# Designing a minibinder for ZnuA

The target is the high-affinity zinc uptake system protein ZnuA from Gammaproteobacteria.

Target sequence: MAEQSDKIKAQLAPFKEKGFFVFHDAYGYFNDAYGLKQMGYFTINPLVAPGAKTLAHIKEEIAEHRVNCLFAEPQFTPKVIESLAKGTAVNVGRLDPIGDGVELGANSYANFLQATADSYAQCLSK

Starting binder sequence: SDEERELFLKMIKQLLRENRERVEIYEDYLERRFADSDDDDDDDDDEEEEFVEEVLKNYRKTKKMVKKLEELLEIVEAEDQ

This is the structural model for those sequences.
Amino acid sequence: MAEQSDKIKAQLAPFKEKGFFVFHDAYGYFNDAYGLKQMGYFTINPLVAPGAKTLAHIKEEIAEHRVNCLFAEPQFTPKVIESLAKGTAVNVGRLDPIGDGVELGANSYANFLQATADSYAQCLSK
Amino acid sequence: SDEERELFLKMIKQLLRENRERVEIYEDYLERRFADSDDDDDDDDDEEEEFVEEVLKNYRKTKKMVKKLEELLEIVEAEDQ
Repeated sequence: MAEQSDKIKAQLAPFKEKGFFVFHDAYGYFNDAYGLKQMGYFTINPLVAPGAKTLAHIKEEIAEHRVNCLFAEPQFTPKVIESLAKGTAVNVGRLDPIGDGVELGANSYANFLQATADSYAQCLSK
Repeated sequence: SDEERELFLKMIKQLLRENRERVEIYEDYLERRFADSDDDDDDDDDEEEEFVEEVLKNYRKTKKMVKKLEELLEIVEAEDQ
């Protein structure tokens, strides 16, 4: 467990200065533990579009080149995320810490942490 | 270490709480949507039907995620016994 965390810290260290938004604010403890720069989130309610003030803030941060990734939900990419990324250098990623590929068992803790780290790295490395 | 385990437990509980709330949001929407469906929806509402199908898909996946998180939490908590 300590060895896994050190591996993830090394994997994510190059991305500490890269900004990103998540769709659902559920990753704060992970981000704090590994030094990731979450700049905000889109919404709490998956059925409600983000407000105009939220979208304007995200657009401003994108225009200032502070945002490397917009992370969609595991199941779908909301049209608002595609629209914000269109015509920009921003990448769209997906956070799926416990998808179909993560097996539960003796290594479930490590698999969970690694899957979350891989999801972040997959987008932030672009 | 005990600190890393506590971090993991906080992460799992946060994800579990947030995804349980989403399940409730989905269930409230679906219950309301189908409770008032006394007429057919064959007019120009193809976009709304696509939205409902996406909600159902996301609902099922979110329920699976909640189940996996609950199983994971149970495994980790059992290691304290």

All structures and binding outcomes here are predicted, not measured, and may be mistaken.

## Candidate 1

Problem: How does Lys10Arg, in the binder's first helix, compare with the starting sequence?

Solution: It ranks about the same, so the start remains the parent sequence. Lysine and arginine are both long and positively charged, and either lies against the target's Tyr29.

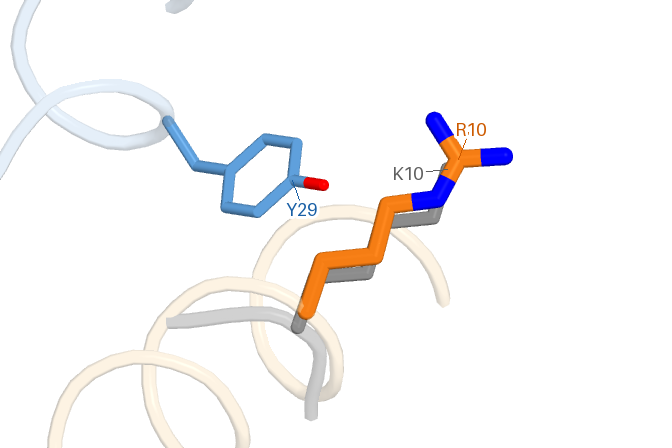
Lys10Arg beside target Tyr29, with the old side chain gray, the new one orange and target residues blue. These views use one predicted model apiece and draw its polar contacts as dashes; the text counts only contacts that most of the models share.

## Candidate 2

Problem: What follows from Leu7Tyr/Val55Arg, a replacement in each helix?

Solution: The ranking holds steady, and neither is kept. Tyr7 covers the target's Tyr29 and Ala33 as leucine does, while Arg55 takes over valine's contact with target Leu47. The larger side chains find no new partners.

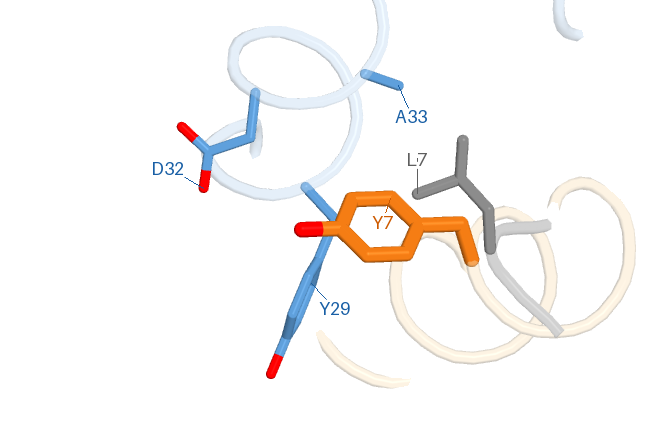
Leu7Tyr with target Tyr29, Asp32 and Ala33.

## Candidate 3

Problem: How does Leu15Phe fare in the first helix?

Solution: It ties with the parent sequence, which stays. The ring retains leucine's contacts with target Ala26 and Tyr27 but trades Phe112 for Pro97, plausibly an even exchange of nonpolar surface.

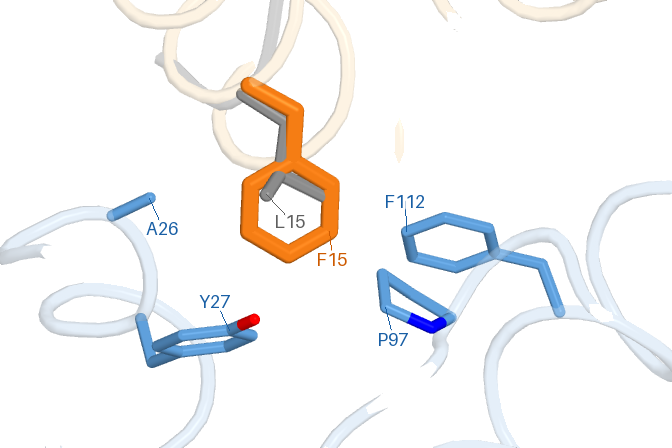
Leu15Phe among target Ala26, Tyr27, Pro97 and Phe112.

## Candidate 4

Problem: What does Phe8His do near the start of the first helix?

Solution: The rank is essentially unchanged, and the replacement is dropped. Phenylalanine rests on the target's Tyr109 and Phe112. Histidine rests on Tyr109 and Leu113 and hydrogen-bonds to the target's Tyr34 and Tyr109. These bonds may only repay the cost of taking a polar ring out of water.

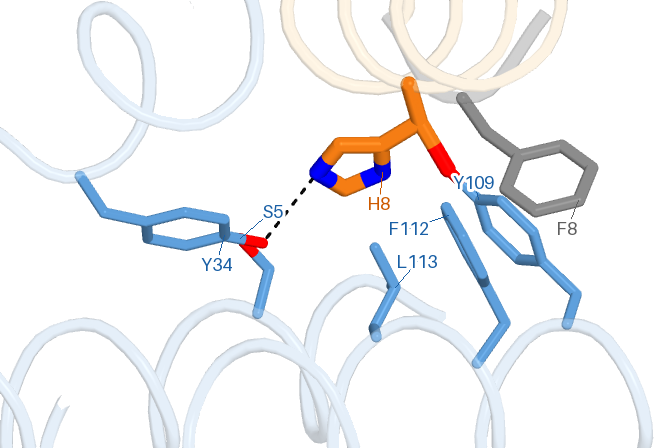
Phe8His near target Tyr34, Tyr109, Phe112 and Leu113.

## Candidate 5

Problem: Where does Glu71Trp, in the second helix, rank?

Solution: It comes out level and is not adopted. Despite its broad ring, tryptophan meets only target Leu104, as glutamate does. Next door, binder Leu72 loses touch with target Phe112.

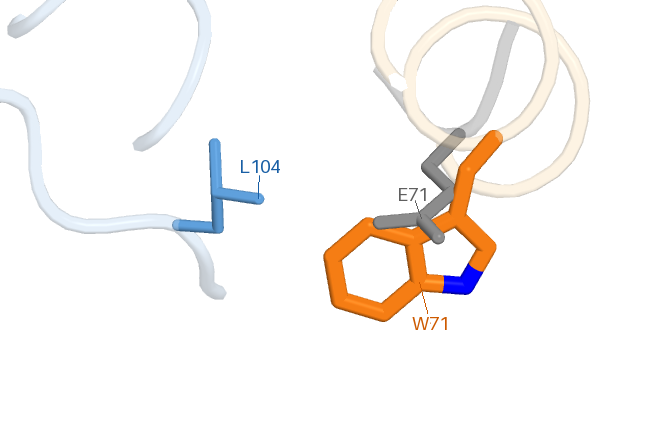
Glu71Trp beside target Leu104.

## Candidate 6

Problem: What is the effect of Asn58His in the second helix?

Solution: The ranking hardly moves, so the parent sequence stands. Asparagine contacts the target's Gln75, whereas histidine leans on Phe76, and binder Met65 picks up target Pro74. Contacts shift along this loop without evident benefit.

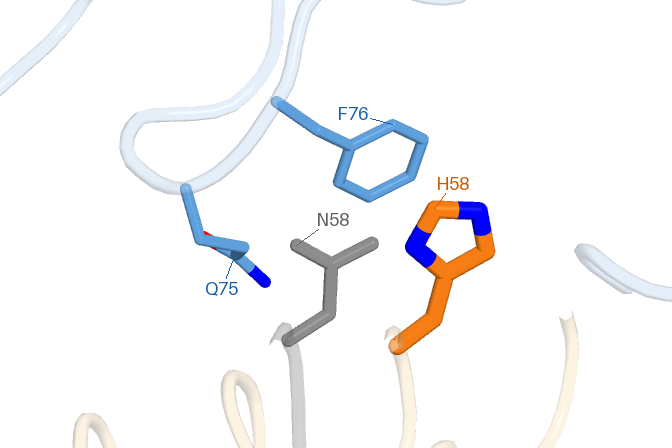
Asn58His with target Gln75 and Phe76.

## Candidate 7

Problem: How does the second-helix pair Phe51Tyr/Glu71Phe compare?

Solution: It ranks alongside the parent sequence and is set aside. Position 51 swaps packing against target Leu47 for a hydrogen bond to that residue's backbone, made possible by tyrosine's hydroxyl. Phe71, like glutamate and tryptophan there, reaches only target Leu104.

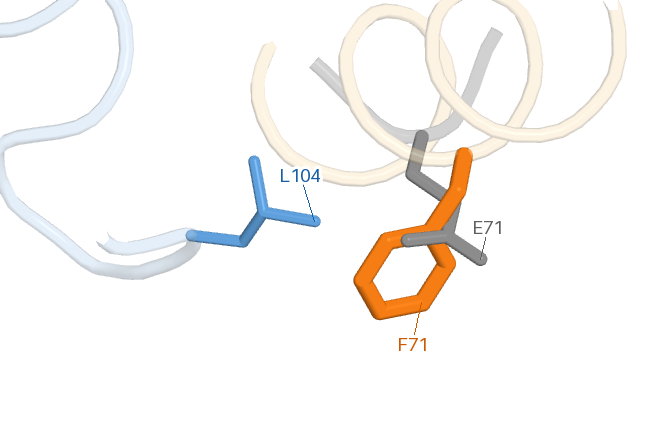
Glu71Phe beside target Leu104.

## Candidate 8

Problem: What comes of Phe8Trp/Lys57Asn, spanning both helices?

Solution: The pair makes no real difference, and neither carries forward. Trp8 keeps the target's Tyr109 and exchanges Phe112 for Met1 and Leu113, while binder Met65 loses target Ile98. Position 57 has no lasting contact with the target as either lysine or asparagine.

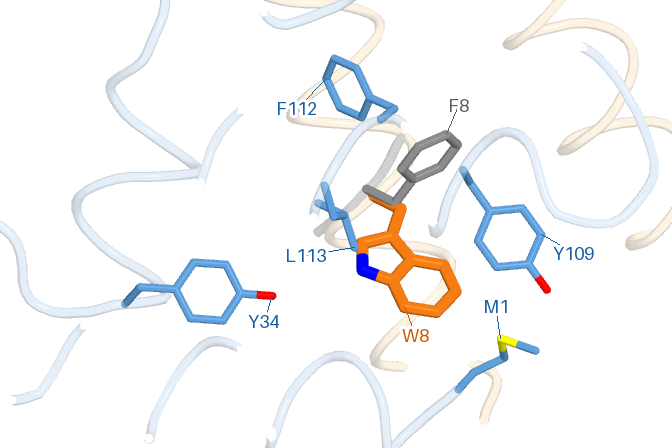
Phe8Trp among target Met1, Tyr109, Phe112 and Leu113.

## Candidate 9

Problem: Arg5Gln removes a charge near the binder's amino terminus. How does it rank?

Solution: About equally, so arginine stays. It only grazes the target's Met1 and Tyr109, and glutamine only grazes Tyr109, so there is probably little to gain or lose.

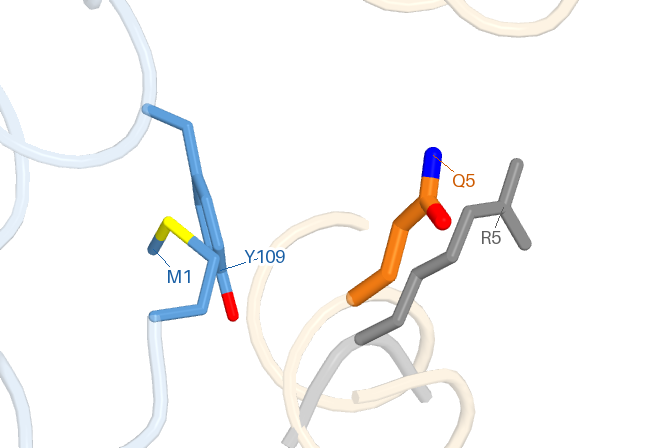
Arg5Gln near target Met1 and Tyr109.

## Candidate 10

Problem: What happens with Lys61Arg in the second helix?

Solution: It ranks on a par with the parent sequence and is not retained. Lysine lies against target Gln75; arginine moves to Pro74 and forms a salt bridge with the target's Asp96. Binder Ile12 meanwhile loses target Phe112, which may offset the new charge pair.

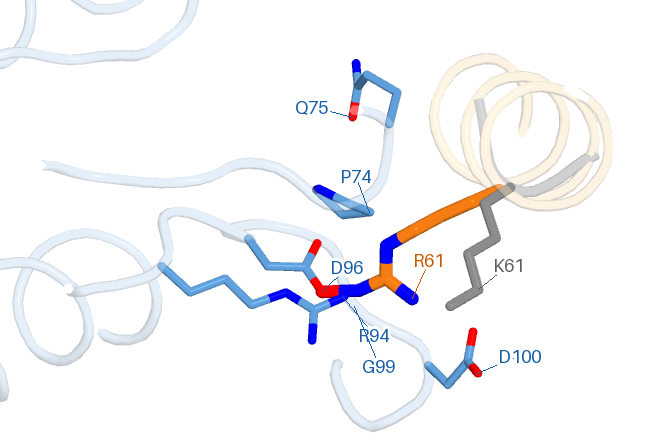
Lys61Arg with target Pro74, Gln75 and Asp96.

## Candidate 11

Problem: How does Arg22Phe fare in the middle of the first helix?

Solution: It ranks higher and becomes the parent sequence. Arginine contacts the target's His24 and Pro46 and forms a salt bridge with Glu73. Phenylalanine gives up the bridge, keeps His24 and Pro46, and adds the target's Ile44 and Phe76. This cluster of rings and nonpolar groups appears to suit an aromatic side chain better than a charged one.

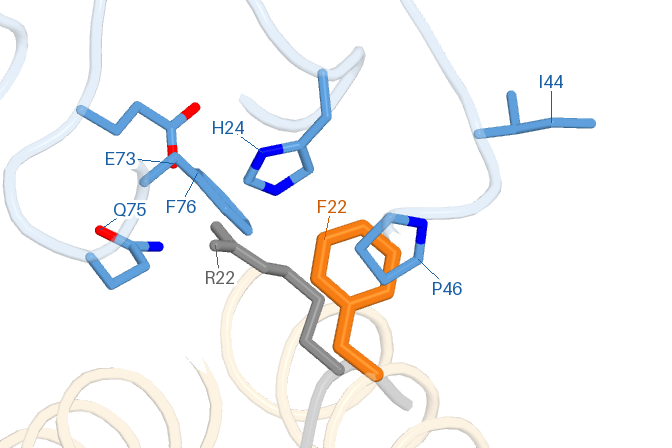
Arg22Phe among target His24, Ile44, Pro46, Glu73 and Phe76.

## Candidate 12

Problem: With Phe22 in place, what does Tyr26Arg/Leu69Tyr do, one replacement per helix?

Solution: The pair ranks higher, and both enter the parent sequence. Tyr26 packs against target Pro46 and Leu47; Arg26 keeps Pro46 and hydrogen-bonds to the backbone of target Gln75. Tyr69 sits on target Ile98, as leucine does. Elsewhere, binder Glu18 and Glu54 gain hydrogen bonds to target His24 and Thr77, respectively. This comparison alone cannot divide the credit.

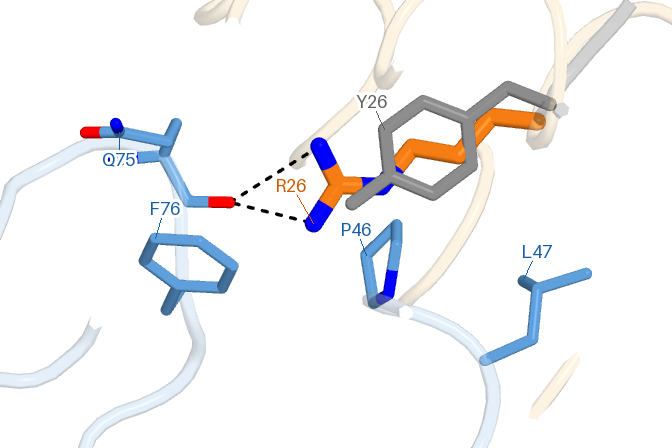
Tyr26Arg with target Pro46, Leu47, Gln75 and Phe76.

## Candidate 13

Problem: Where does Leu15Glu/Phe51Ile, altering both helices, place?

Solution: It ranks far lower and is discarded. Glu15 still touches target Ala26, but brings a charge to a largely nonpolar patch, a likely penalty. Ile51 loses phenylalanine's faint contact with target Leu47, and binder Ile12 and Gln14 lose target Phe112 and Ala26, respectively. Either replacement could contribute to the drop.

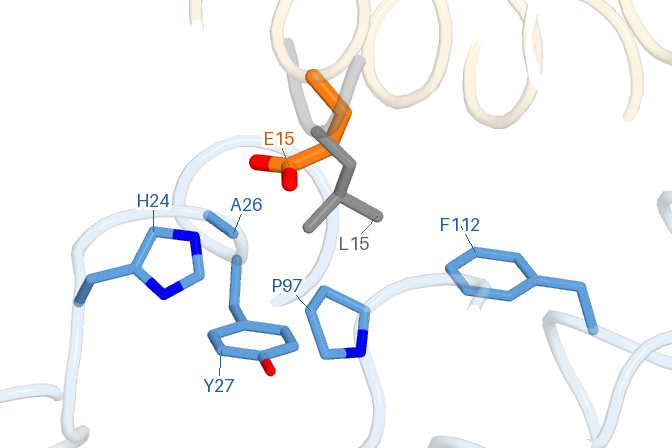
Leu15Glu near target Ala26, Tyr27, Pro97 and Phe112.

## Candidate 14

Problem: What is the result of Tyr69Asp in the second helix?

Solution: The candidate ranks lower, so tyrosine remains. Both residues touch target Ile98, but a short, charged side chain is presumably a poorer partner for isoleucine. This favors tyrosine over aspartate without showing that it beats the original leucine.

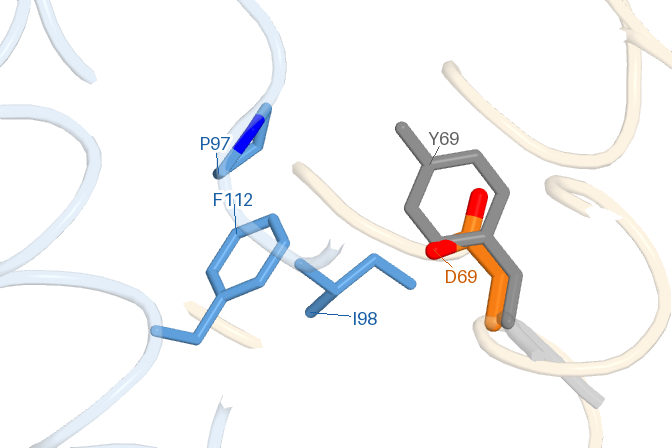
Tyr69Asp with target Pro97, Ile98 and Phe112.

## Candidate 15

Problem: How does Asn58His/Met65Phe, in the second helix, compare with the parent sequence?

Solution: It ranks far lower, and neither replacement survives. In this parent, Asn58 contacts target Gln75 and Phe76 and hydrogen-bonds to Thr77; histidine touches the same residues without that bond. Phe65 meets target Pro74 and Gln75 as methionine does, but is more rigid. The lost bond or crowding could be responsible. Asn58His alone is neutral in candidate 6, but that parent lacks the Thr77 bond, so the cause stays open.

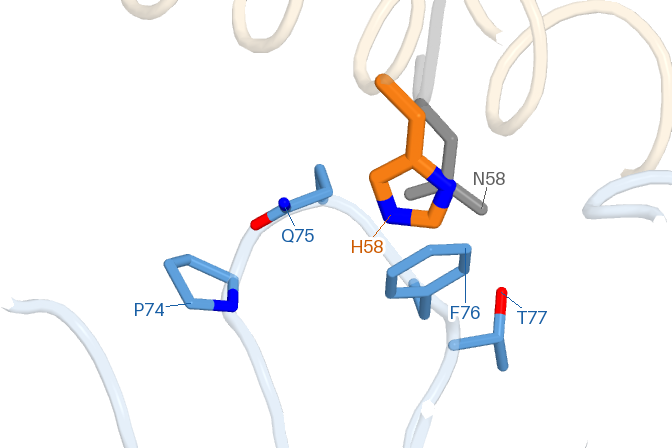
Asn58His with target Pro74, Gln75, Phe76 and Thr77.

## Candidate 16

Problem: Arg26Tyr restores an original residue in the first helix. What follows?

Solution: The reversion ranks lower, and arginine stays. Tyrosine keeps target Pro46 and the hydrogen bond to the Gln75 backbone, and even regains Leu47, so the contacts do not explain the drop. Still, this isolated replacement shows that the predictions prefer Arg26 in this background.

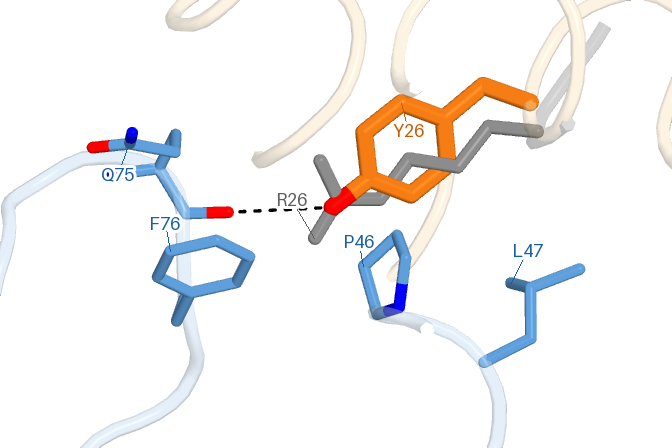
Arg26Tyr with target Pro46, Leu47, Gln75 and Phe76.

## Candidate 17

Problem: What does the first-helix pair Lys10Tyr/Phe22Leu do?

Solution: It ranks far lower, leaving the parent sequence intact. Tyr10 lies on target Tyr29 as lysine does. Leu22 keeps the target's Pro46 and Phe76 but loses His24. Binder Gln14 also loses a hydrogen bond to the backbone of target Asp25, and binder Glu54 a salt bridge with target Lys79. Removing the ring at 22 is a plausible cause, though the two replacements are not tested separately.

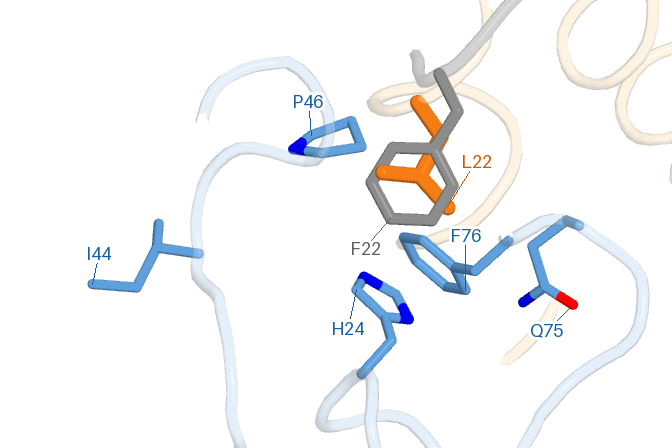
Phe22Leu among target His24, Ile44, Pro46 and Phe76.

## Candidate 18

Problem: How does Phe8Ala rank in the first helix?

Solution: It ranks higher and joins the parent sequence. Phenylalanine contacts target Tyr109 and Phe112, whereas alanine contacts Tyr109 and Leu113. Other binder residues gain partners: Met11 reaches target Thr116, Tyr69 reaches Phe112, and Val76 reaches Ser108. A small side chain may let both helices settle against this target helix. That would fit the lack of gain from histidine and tryptophan, which are also bulky, although those candidates have an earlier parent.

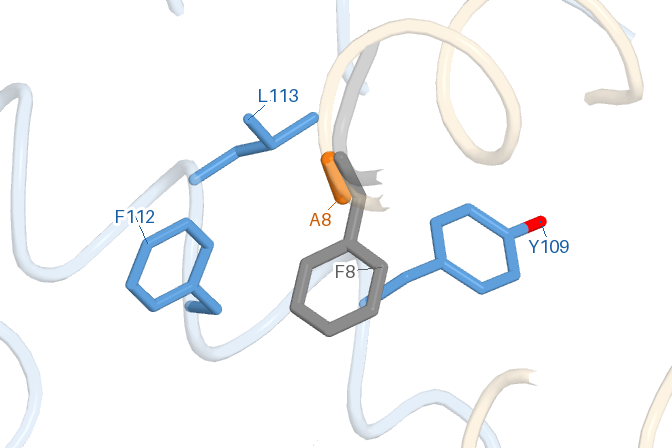
Phe8Ala beside target Tyr109, Phe112 and Leu113.

## Candidate 19

Problem: What is the effect of Phe34Ala, at the far end of the first helix?

Solution: The rank is much the same, and phenylalanine stays. Neither side chain makes a persistent contact with the target, which probably explains the indifference.

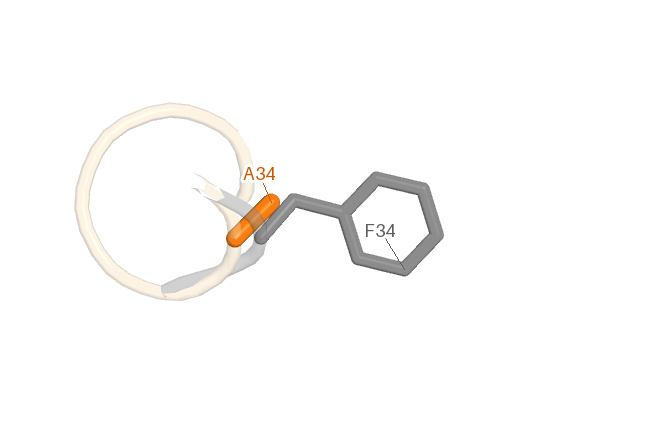
Phe34Ala, with no target residue close enough to draw.

## The resulting design

Candidate 18 is the best overall. It carries Phe8Ala/Arg22Phe/Tyr26Arg/Leu69Tyr and ranks far higher than the start, with a confidently predicted interface.

Final binder sequence: SDEERELALKMIKQLLRENREFVEIREDYLERRFADSDDDDDDDDDEEEEFVEEVLKNYRKTKKMVKKYEELLEIVEAEDQ

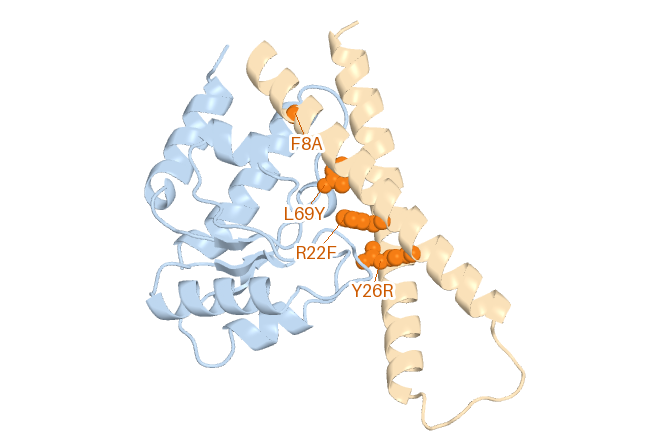
The whole final complex, with the target pale blue, the binder pale orange and side chains that differ from the start as orange spheres.

## What the predictions favor against ZnuA

The predictions favor an aromatic ring at binder position 22, facing the target's His24, Pro46 and Phe76, and arginine over tyrosine at position 26, beside target Pro46 and Gln75. Position 8 does best with a small side chain against target Tyr109 and Leu113.

Nonpolar packing carries much of the remaining modelled interface. Binder Met11, Ile12, Leu15, Tyr69 and Leu72 surround target Phe112, with the last two also covering Ile98. Binder Ile25, Tyr29, Phe51 and Val55 gather around target Leu47. Polar side chains add hydrogen bonds: binder Glu18 to target His24, Asn19 to Gln75, and Glu54 and Asn58 to Thr77. Most of these positions are never varied alone, so their importance is inferred from the model.

The predictions disfavor aspartate at binder position 69. Glutamate at 15, leucine at 22 and rings at 58 and 65 also call for caution, though each large drop comes from a paired replacement. Extra bulk at 7 or 71 brings no predicted gain in binding, and a new hydrogen bond or salt bridge does not by itself ensure a higher rank.